Mutating a nanobody against a Verrucomicrobiota transcriptional regulator

The target was a transcriptional regulator from Verrucomicrobiota, or possibly one domain of it.

Target sequence: MITLGTTLRCNLPPRHIWVVLSDPQRTGGDILMVNMTSLTEECVDDLCVLGPEDFDLLTHKTTVAYSRHRAGPIAGLQGLIDNGSFSVVKPVARAMLLKILDGARKSPQLPAARKALLG

Starting nanobody sequence: QVQLVESGGGLVQAGGSLRLSCAASGRISSYDGMGWFRQAQGKEREFVATIDWSDGETYYTNSVKGRFTISRDDATNTVYLQMNSLKPEDTAIYYCAAIKEDPDKLNPFLPQSLYWGQGTQVTVSS

Here is the predicted structure of the unmutated complex.
Amino acid sequence: MITLGTTLRCNLPPRHIWVVLSDPQRTGGDILMVNMTSLTEECVDDLCVLGPEDFDLLTHKTTVAYSRHRAGPIAGLQGLIDNGSFSVVKPVARAMLLKILDGARKSPQLPAARKALLG
Amino acid sequence: QVQLVESGGGLVQAGGSLRLSCAASGRISSYDGMGWFRQAQGKEREFVATIDWSDGETYYTNSVKGRFTISRDDATNTVYLQMNSLKPEDTAIYYCAAIKEDPDKLNPFLPQSLYWGQGTQVTVSS
Repeated sequence: MITLGTTLRCNLPPRHIWVVLSDPQRTGGDILMVNMTSLTEECVDDLCVLGPEDFDLLTHKTTVAYSRHRAGPIAGLQGLIDNGSFSVVKPVARAMLLKILDGARKSPQLPAARKALLG
Repeated sequence: QVQLVESGGGLVQAGGSLRLSCAASGRISSYDGMGWFRQAQGKEREFVATIDWSDGETYYTNSVKGRFTISRDDATNTVYLQMNSLKPEDTAIYYCAAIKEDPDKLNPFLPQSLYWGQGTQVTVSS
């Protein structure tokens, strides 16, 4: 079941890890999710930096990419899981989820309408 | 812009094998990878296998793992899908796709743009 903290691997290159940052029971089925990308000097997203020590599916230093957030109705995401485009993987730990959410609340890359979906 | 031409489809008995080819023209190195997808009649197109250009890693949907192998030949810009131990449920139109992450894509959840070939029919008789 897709819920807050659901963690997905995209099976299409580039194969990013995605984390659901909304509770669809609270949002009426609206999903917000963010991915993780390689940390570079030019990254606009720098509020939540993670490494392999934080999540074992990461192979190098990464940042949570709030600027590349995705949002839509839960049925659309379920369809992509059903057709194999995403796989559900072990969820990020609670502590990591809270760090990602804290970054989302602070990020200038996430519009107010999207921030309303958090939590 | 890449152009993709699939070949190798056809009719085969259950337990048999087919090798699909996808010849790419144009600048394939600017893409993040390539993949094979399939669409059975009355169903949505589904992921079958992908290969990542950056590291050569491959991923497979669970129903084909161990039976199908995606590979590439960089000299000819061709991607293959070797399909062994075919089952009637593998019957579908198989599509090759070039895959590139597109930050401006409007799809709600899938940031990749897929650039499709024309498809090739695979029919597996029982």

The site comprised a target loop from N11 to H16, strand residues including W18 and R70 to P73, and a helical stretch bearing L77, L80 and N83. Numbering is sequential along each chain and follows no antibody scheme. All structures and binding effects came from computation, not measurement. Each trial mutated the working design, the best nanobody up to that point.

1. Y to N at position 59 was paired with L to N at position 110. In CDR2, Y59 had rested against target R9 and R15; in CDR3, L110 had packed against target L12, L80 and F86. Predicted affinity fell, and both mutations were discarded. N59 hydrogen-bonded to target N11, but N110 only grazed L80. A polar amide probably suited that hydrophobic patch poorly, although the two effects were not separated.

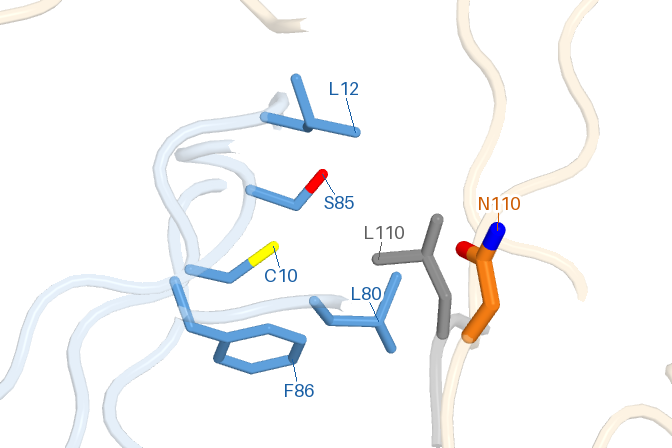
L110N beside target L12, L80 and F86, with the old side chain gray, the new one orange and target residues blue. Here and below, any dashes link polar atoms that lie close in one sampled model; some don't hold up in repeat predictions, and the text doesn't count them.

2. Y to W at position 59 accompanied Q to W at position 112. Y59 had touched target R9 and R15, while Q112 in CDR3 had hydrogen-bonded to the backbone of target L12 and P13. The predicted consequence was greatly weakened binding, and the pair was dropped. No reliable pose emerged. Tryptophan cannot reproduce the hydrogen bonding of a glutamine amide, and either large ring may have crowded the interface.

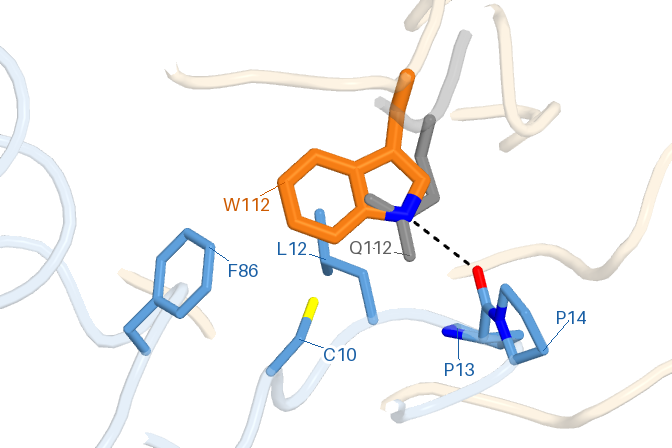
Q112W near target L12, P13 and P14.

3. T to Q at position 50 was combined with E to L at position 101. T50 in CDR2 had hydrogen-bonded to the target's N11 backbone and touched P13; E101 in CDR3 had touched target P14 and hydrogen-bonded to H16. Computed binding suffered badly, and neither mutation was kept. The variant could not be placed with confidence. Glutamine may have been too long for its space, and leucine offered no side-chain hydrogen bond.

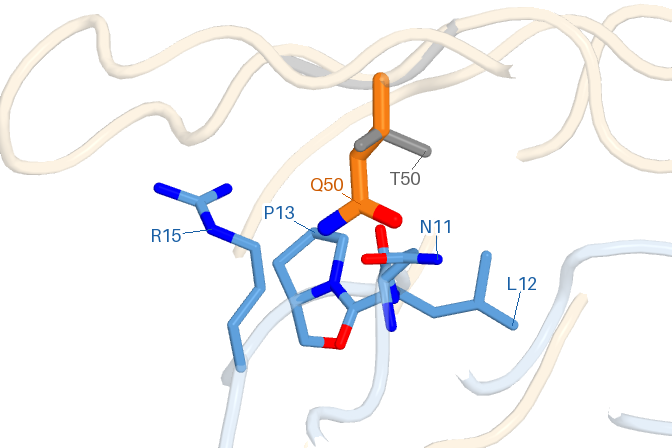
T50Q near target N11 and P13, with the variant laid onto the earlier design's pose.

4. Y to Q at position 59 came with L to V at position 110, again altering the contacts with target R9 and R15 and with the target's hydrophobic patch. Predicted affinity dropped, so the working design stood. Q59 hydrogen-bonded to target R9 and touched N11 and R15, whereas V110 reached only L80. Valine, though hydrophobic, may have been too short to span the patch.

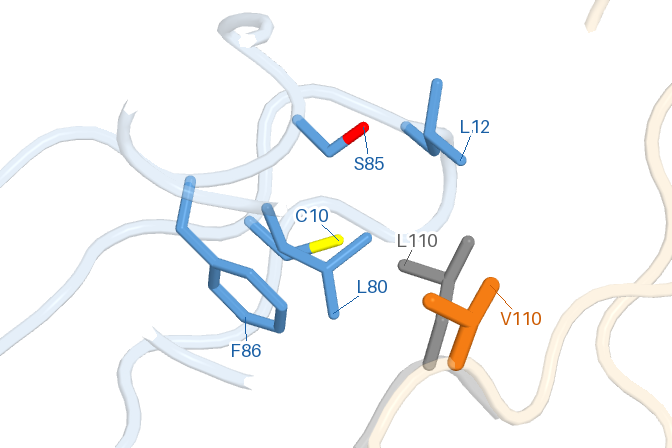
L110V beside target L12, L80 and F86.

5. G to W at position 33 was paired with Y to L at position 59. G33 in CDR1 had just brushed target P13, and Y59 had lain against R9 and R15. The modelled result was much weaker binding, and both were rejected. No dependable pose was found. Tryptophan may not have fitted where glycine sat, but the leucine could also have contributed.

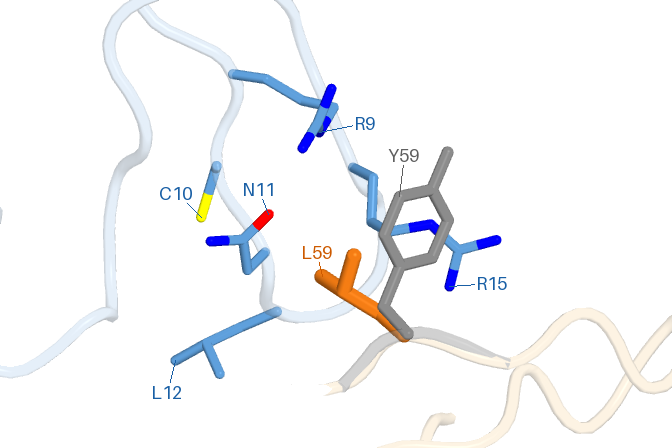
Y59L near target R9, N11 and R15, with the variant laid onto the earlier design's pose.

6. T to Y at position 50 accompanied L to E at position 114. T50 had contacted target N11 and P13, while L114 in CDR3 had lightly touched target L12. The pair severely hurt predicted binding and was set aside. The pose was again uncertain. Both larger replacements for T50 had fared badly, suggesting limited room, though neither was tested alone. A charge beside target L12 may also have been costly.

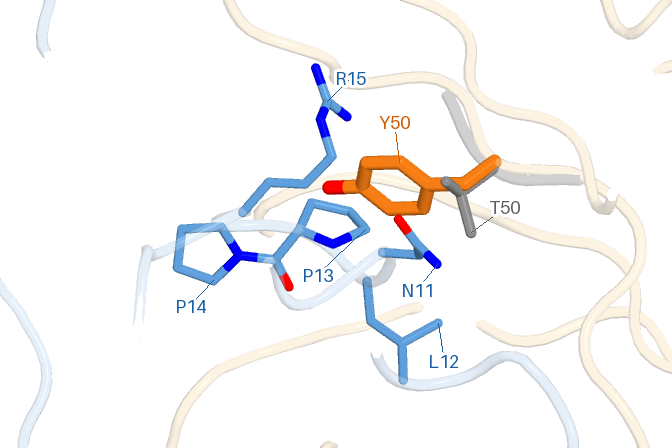
T50Y near target N11 and P13, with the variant laid onto the earlier design's pose.

7. P to E at position 108 and P to S at position 111 replaced two CDR3 prolines. P108 had shared a backbone hydrogen bond with target A71, and P111 had packed against target W18. Predicted affinity rose, and this variant became the working design. The E108 backbone and S111 both hydrogen-bonded to target R70, which also gained a salt bridge from binder E101. Removing the rigid prolines may have let the loop settle more favorably, but neither mutation could be credited alone.

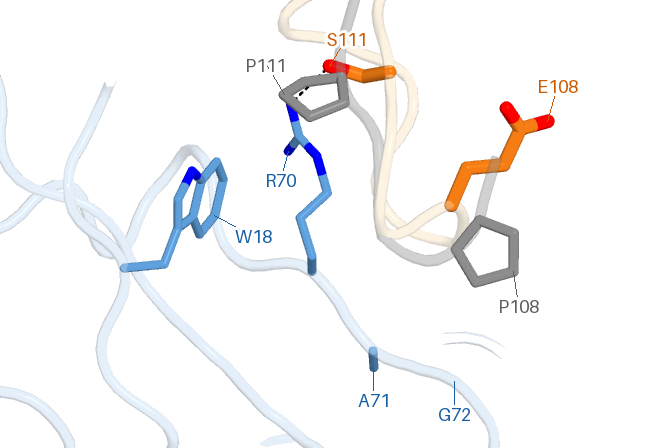
P108E and P111S near target W18, R70, A71 and G72.

8. D to L at position 32 was combined with L to G at position 106. D32 in CDR1 had touched target P13 and P14; L106 in CDR3 had touched target R68 and H69 and shared a backbone hydrogen bond with A71. Predicted binding was essentially preserved, and the working design was unchanged. L32 retained only P13, and G106 made no stable contact. Neither original side chain seemed essential, although gains elsewhere, including binder F47 against target G84, may have offset the losses.

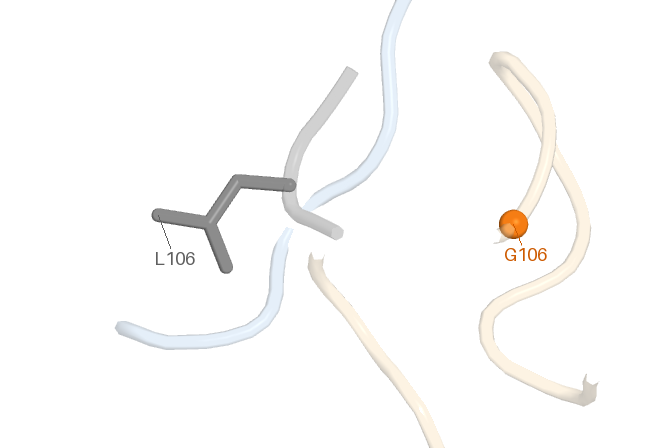
L106G, with the old binder laid onto the new pose and no target residue close enough to draw.

9. Y to H at position 59 was tried with L to G at position 106. Y59 by then touched target N11 and R15 and hydrogen-bonded to S87, while L106 contacted target R68, H69 and A71. The pair neither helped nor hurt computed binding appreciably and was not adopted. H59 touched target N11 and R15 and hydrogen-bonded to N11; the G106 backbone bonded to target R70. Histidine, another polar aromatic residue, apparently stood in adequately for tyrosine.

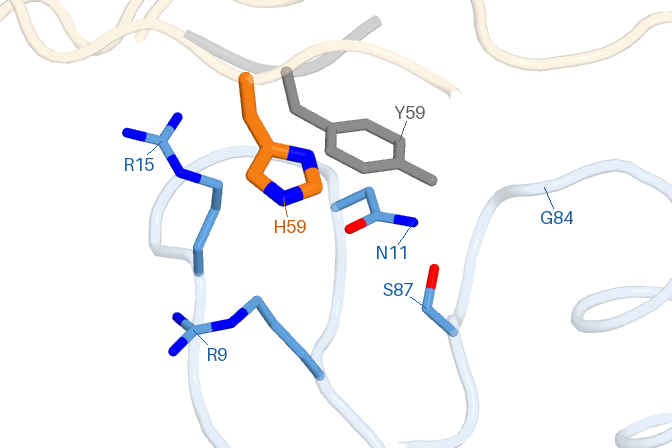
Y59H near target N11, R15 and S87.

10. D to E at position 104 accompanied L to T at position 110. D104 in CDR3 had no persistent target contact, whereas L110 packed against target L12, L80, S85 and F86. Predicted affinity fell sharply, and both were discarded. E104 remained out of contact, T110 kept only L80, and binder F37 and I99 lost target L12. Every replacement of L110 had shrunk its contacts, making it the likelier cause, although each came with a second mutation.

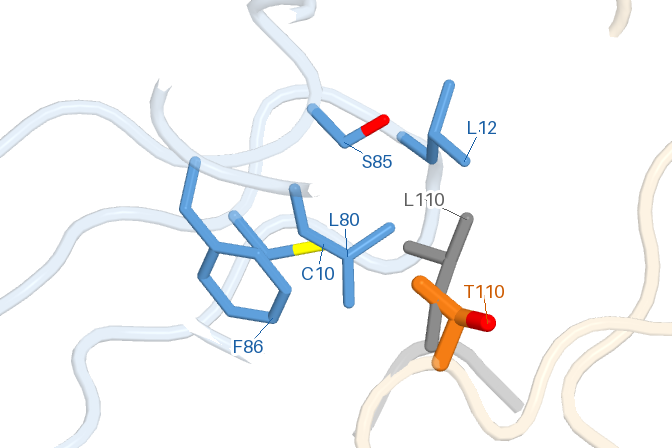
L110T beside target L12, L80, S85 and F86.

11. W to L at position 53 changed a CDR2 residue that made no lasting target contact. The predicted consequence was strengthened binding, and L53 entered the working design. Leucine made no lasting contact either. Framework F47 regained contact with target G84 and a backbone hydrogen bond with N83, while other contacts disappeared. The contacts did not clearly explain the gain, which may have been indirect.

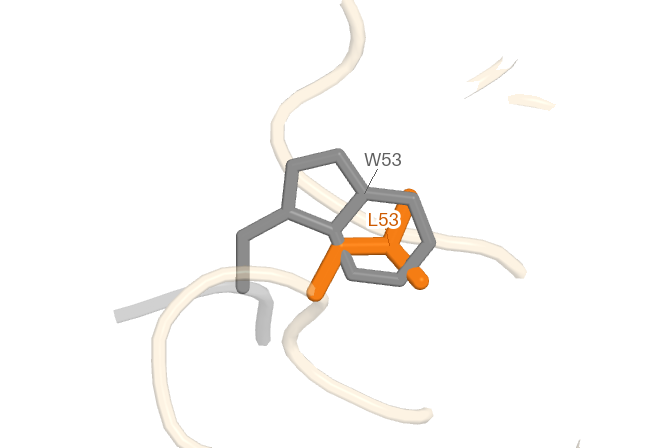
W53L, with no target residue close enough to draw.

12. K to G at position 105 was paired with L to E at position 106. In the working design, K105 in CDR3 had no steady target contact, and the L106 backbone hydrogen-bonded to target R70. The pair helped modelled binding and was carried forward. G105 took over the backbone bond to R70, E106 made no stable contact, and binder E57 gained a salt bridge with target R15. Glycine's flexibility, or a more negative loop near the target's arginines, may have been responsible.

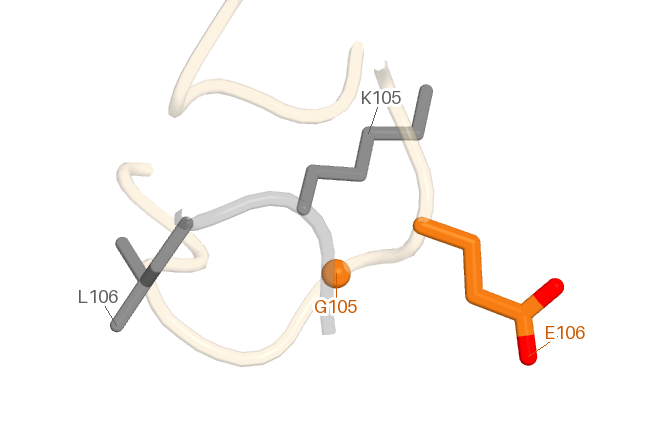
K105G and L106E, with the old binder laid onto the new pose and no target residue close enough to draw.

13. E to T at position 108 changed a CDR3 residue that now leaned against target P73. Predicted affinity stayed about level, and E108 was retained. T108 only skimmed target R70, A71 and G72, and binder E101 lost its salt bridge with target R68. Glutamate's charge therefore seemed dispensable at position 108.

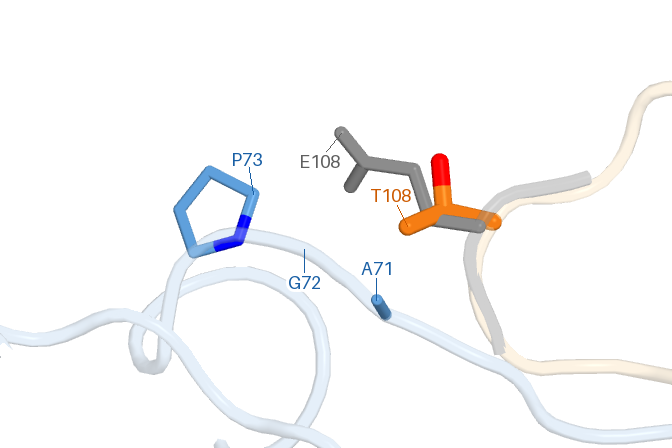
E108T near target A71, G72 and P73.

14. I to L at position 99 altered a CDR3 residue packed against target L12 and P13. The computed consequence was weakened binding, so I99 stayed. L99 touched only L12; binder L114 also lost target L12, and the bridge from binder E57 to target R15 disappeared. Because the two side chains are isomers, shape probably mattered, with isoleucine's branch near the backbone fitting better.

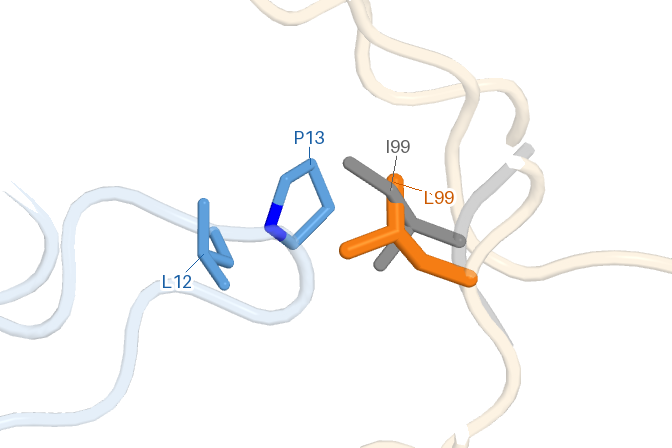
I99L beside target L12 and P13.

15. E to Y at position 101 replaced a residue that touched target P14, hydrogen-bonded to H16 and formed a salt bridge with R68. The mutation made little difference to predicted binding and was not kept. Y101 packed against target P14 and H16 and hydrogen-bonded to R68. Its ring and hydroxyl apparently compensated for the lost charge.

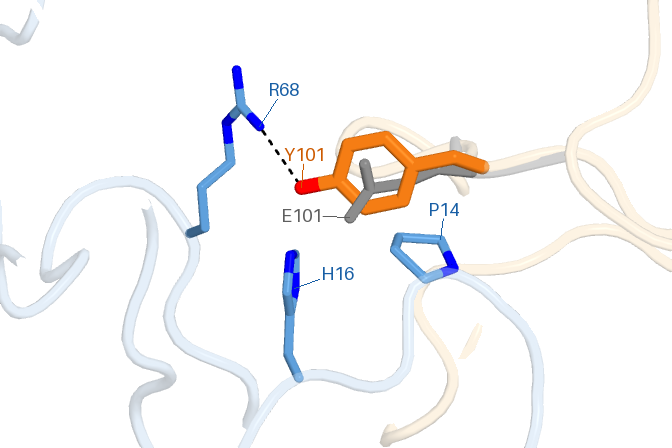
E101Y beside target P14, H16 and R68.

The best design came from trial 12 and carried W53L, K105G, L106E, P108E and P111S. It was predicted to bind far better than the starting nanobody, with a confidently modelled interface.

Final sequence: QVQLVESGGGLVQAGGSLRLSCAASGRISSYDGMGWFRQAQGKEREFVATIDLSDGETYYTNSVKGRFTISRDDATNTVYLQMNSLKPEDTAIYYCAAIKEDPDGENEFLSQSLYWGQGTQVTVSS

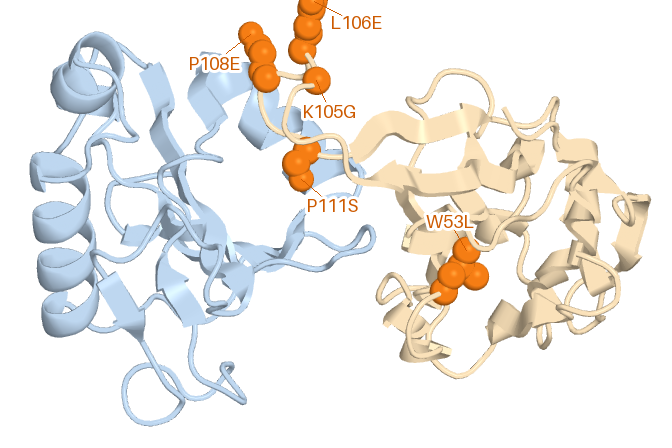
The final complex, with the target pale blue, the binder pale orange and side chains that differ from the start as orange spheres.

The predictions favored a hydrophobic core with polar contacts around it. Binder L110 spanned target L12, L80 and F86, while F37, F47 and I99 also enclosed L12. Binder F109, never mutated, covered a broad surface including target I31, M33, L77 and L80. Leucine was preferred at position 110 and isoleucine at 99. Binder T50 and Q112 supplied hydrogen bonds to the backbone of the target's N11 to P13 segment.

At the rim, the predictions accepted tyrosine or histidine at binder position 59 and glutamate or tyrosine at 101. They favored leucine over tryptophan at 53 and a CDR3 without prolines at 108 and 111, presenting backbone hydrogen bonds to target R70. They argued against shorter or polar residues at 110 and bulky ones at 33, 50 and 112, although these cautions rested on paired mutations.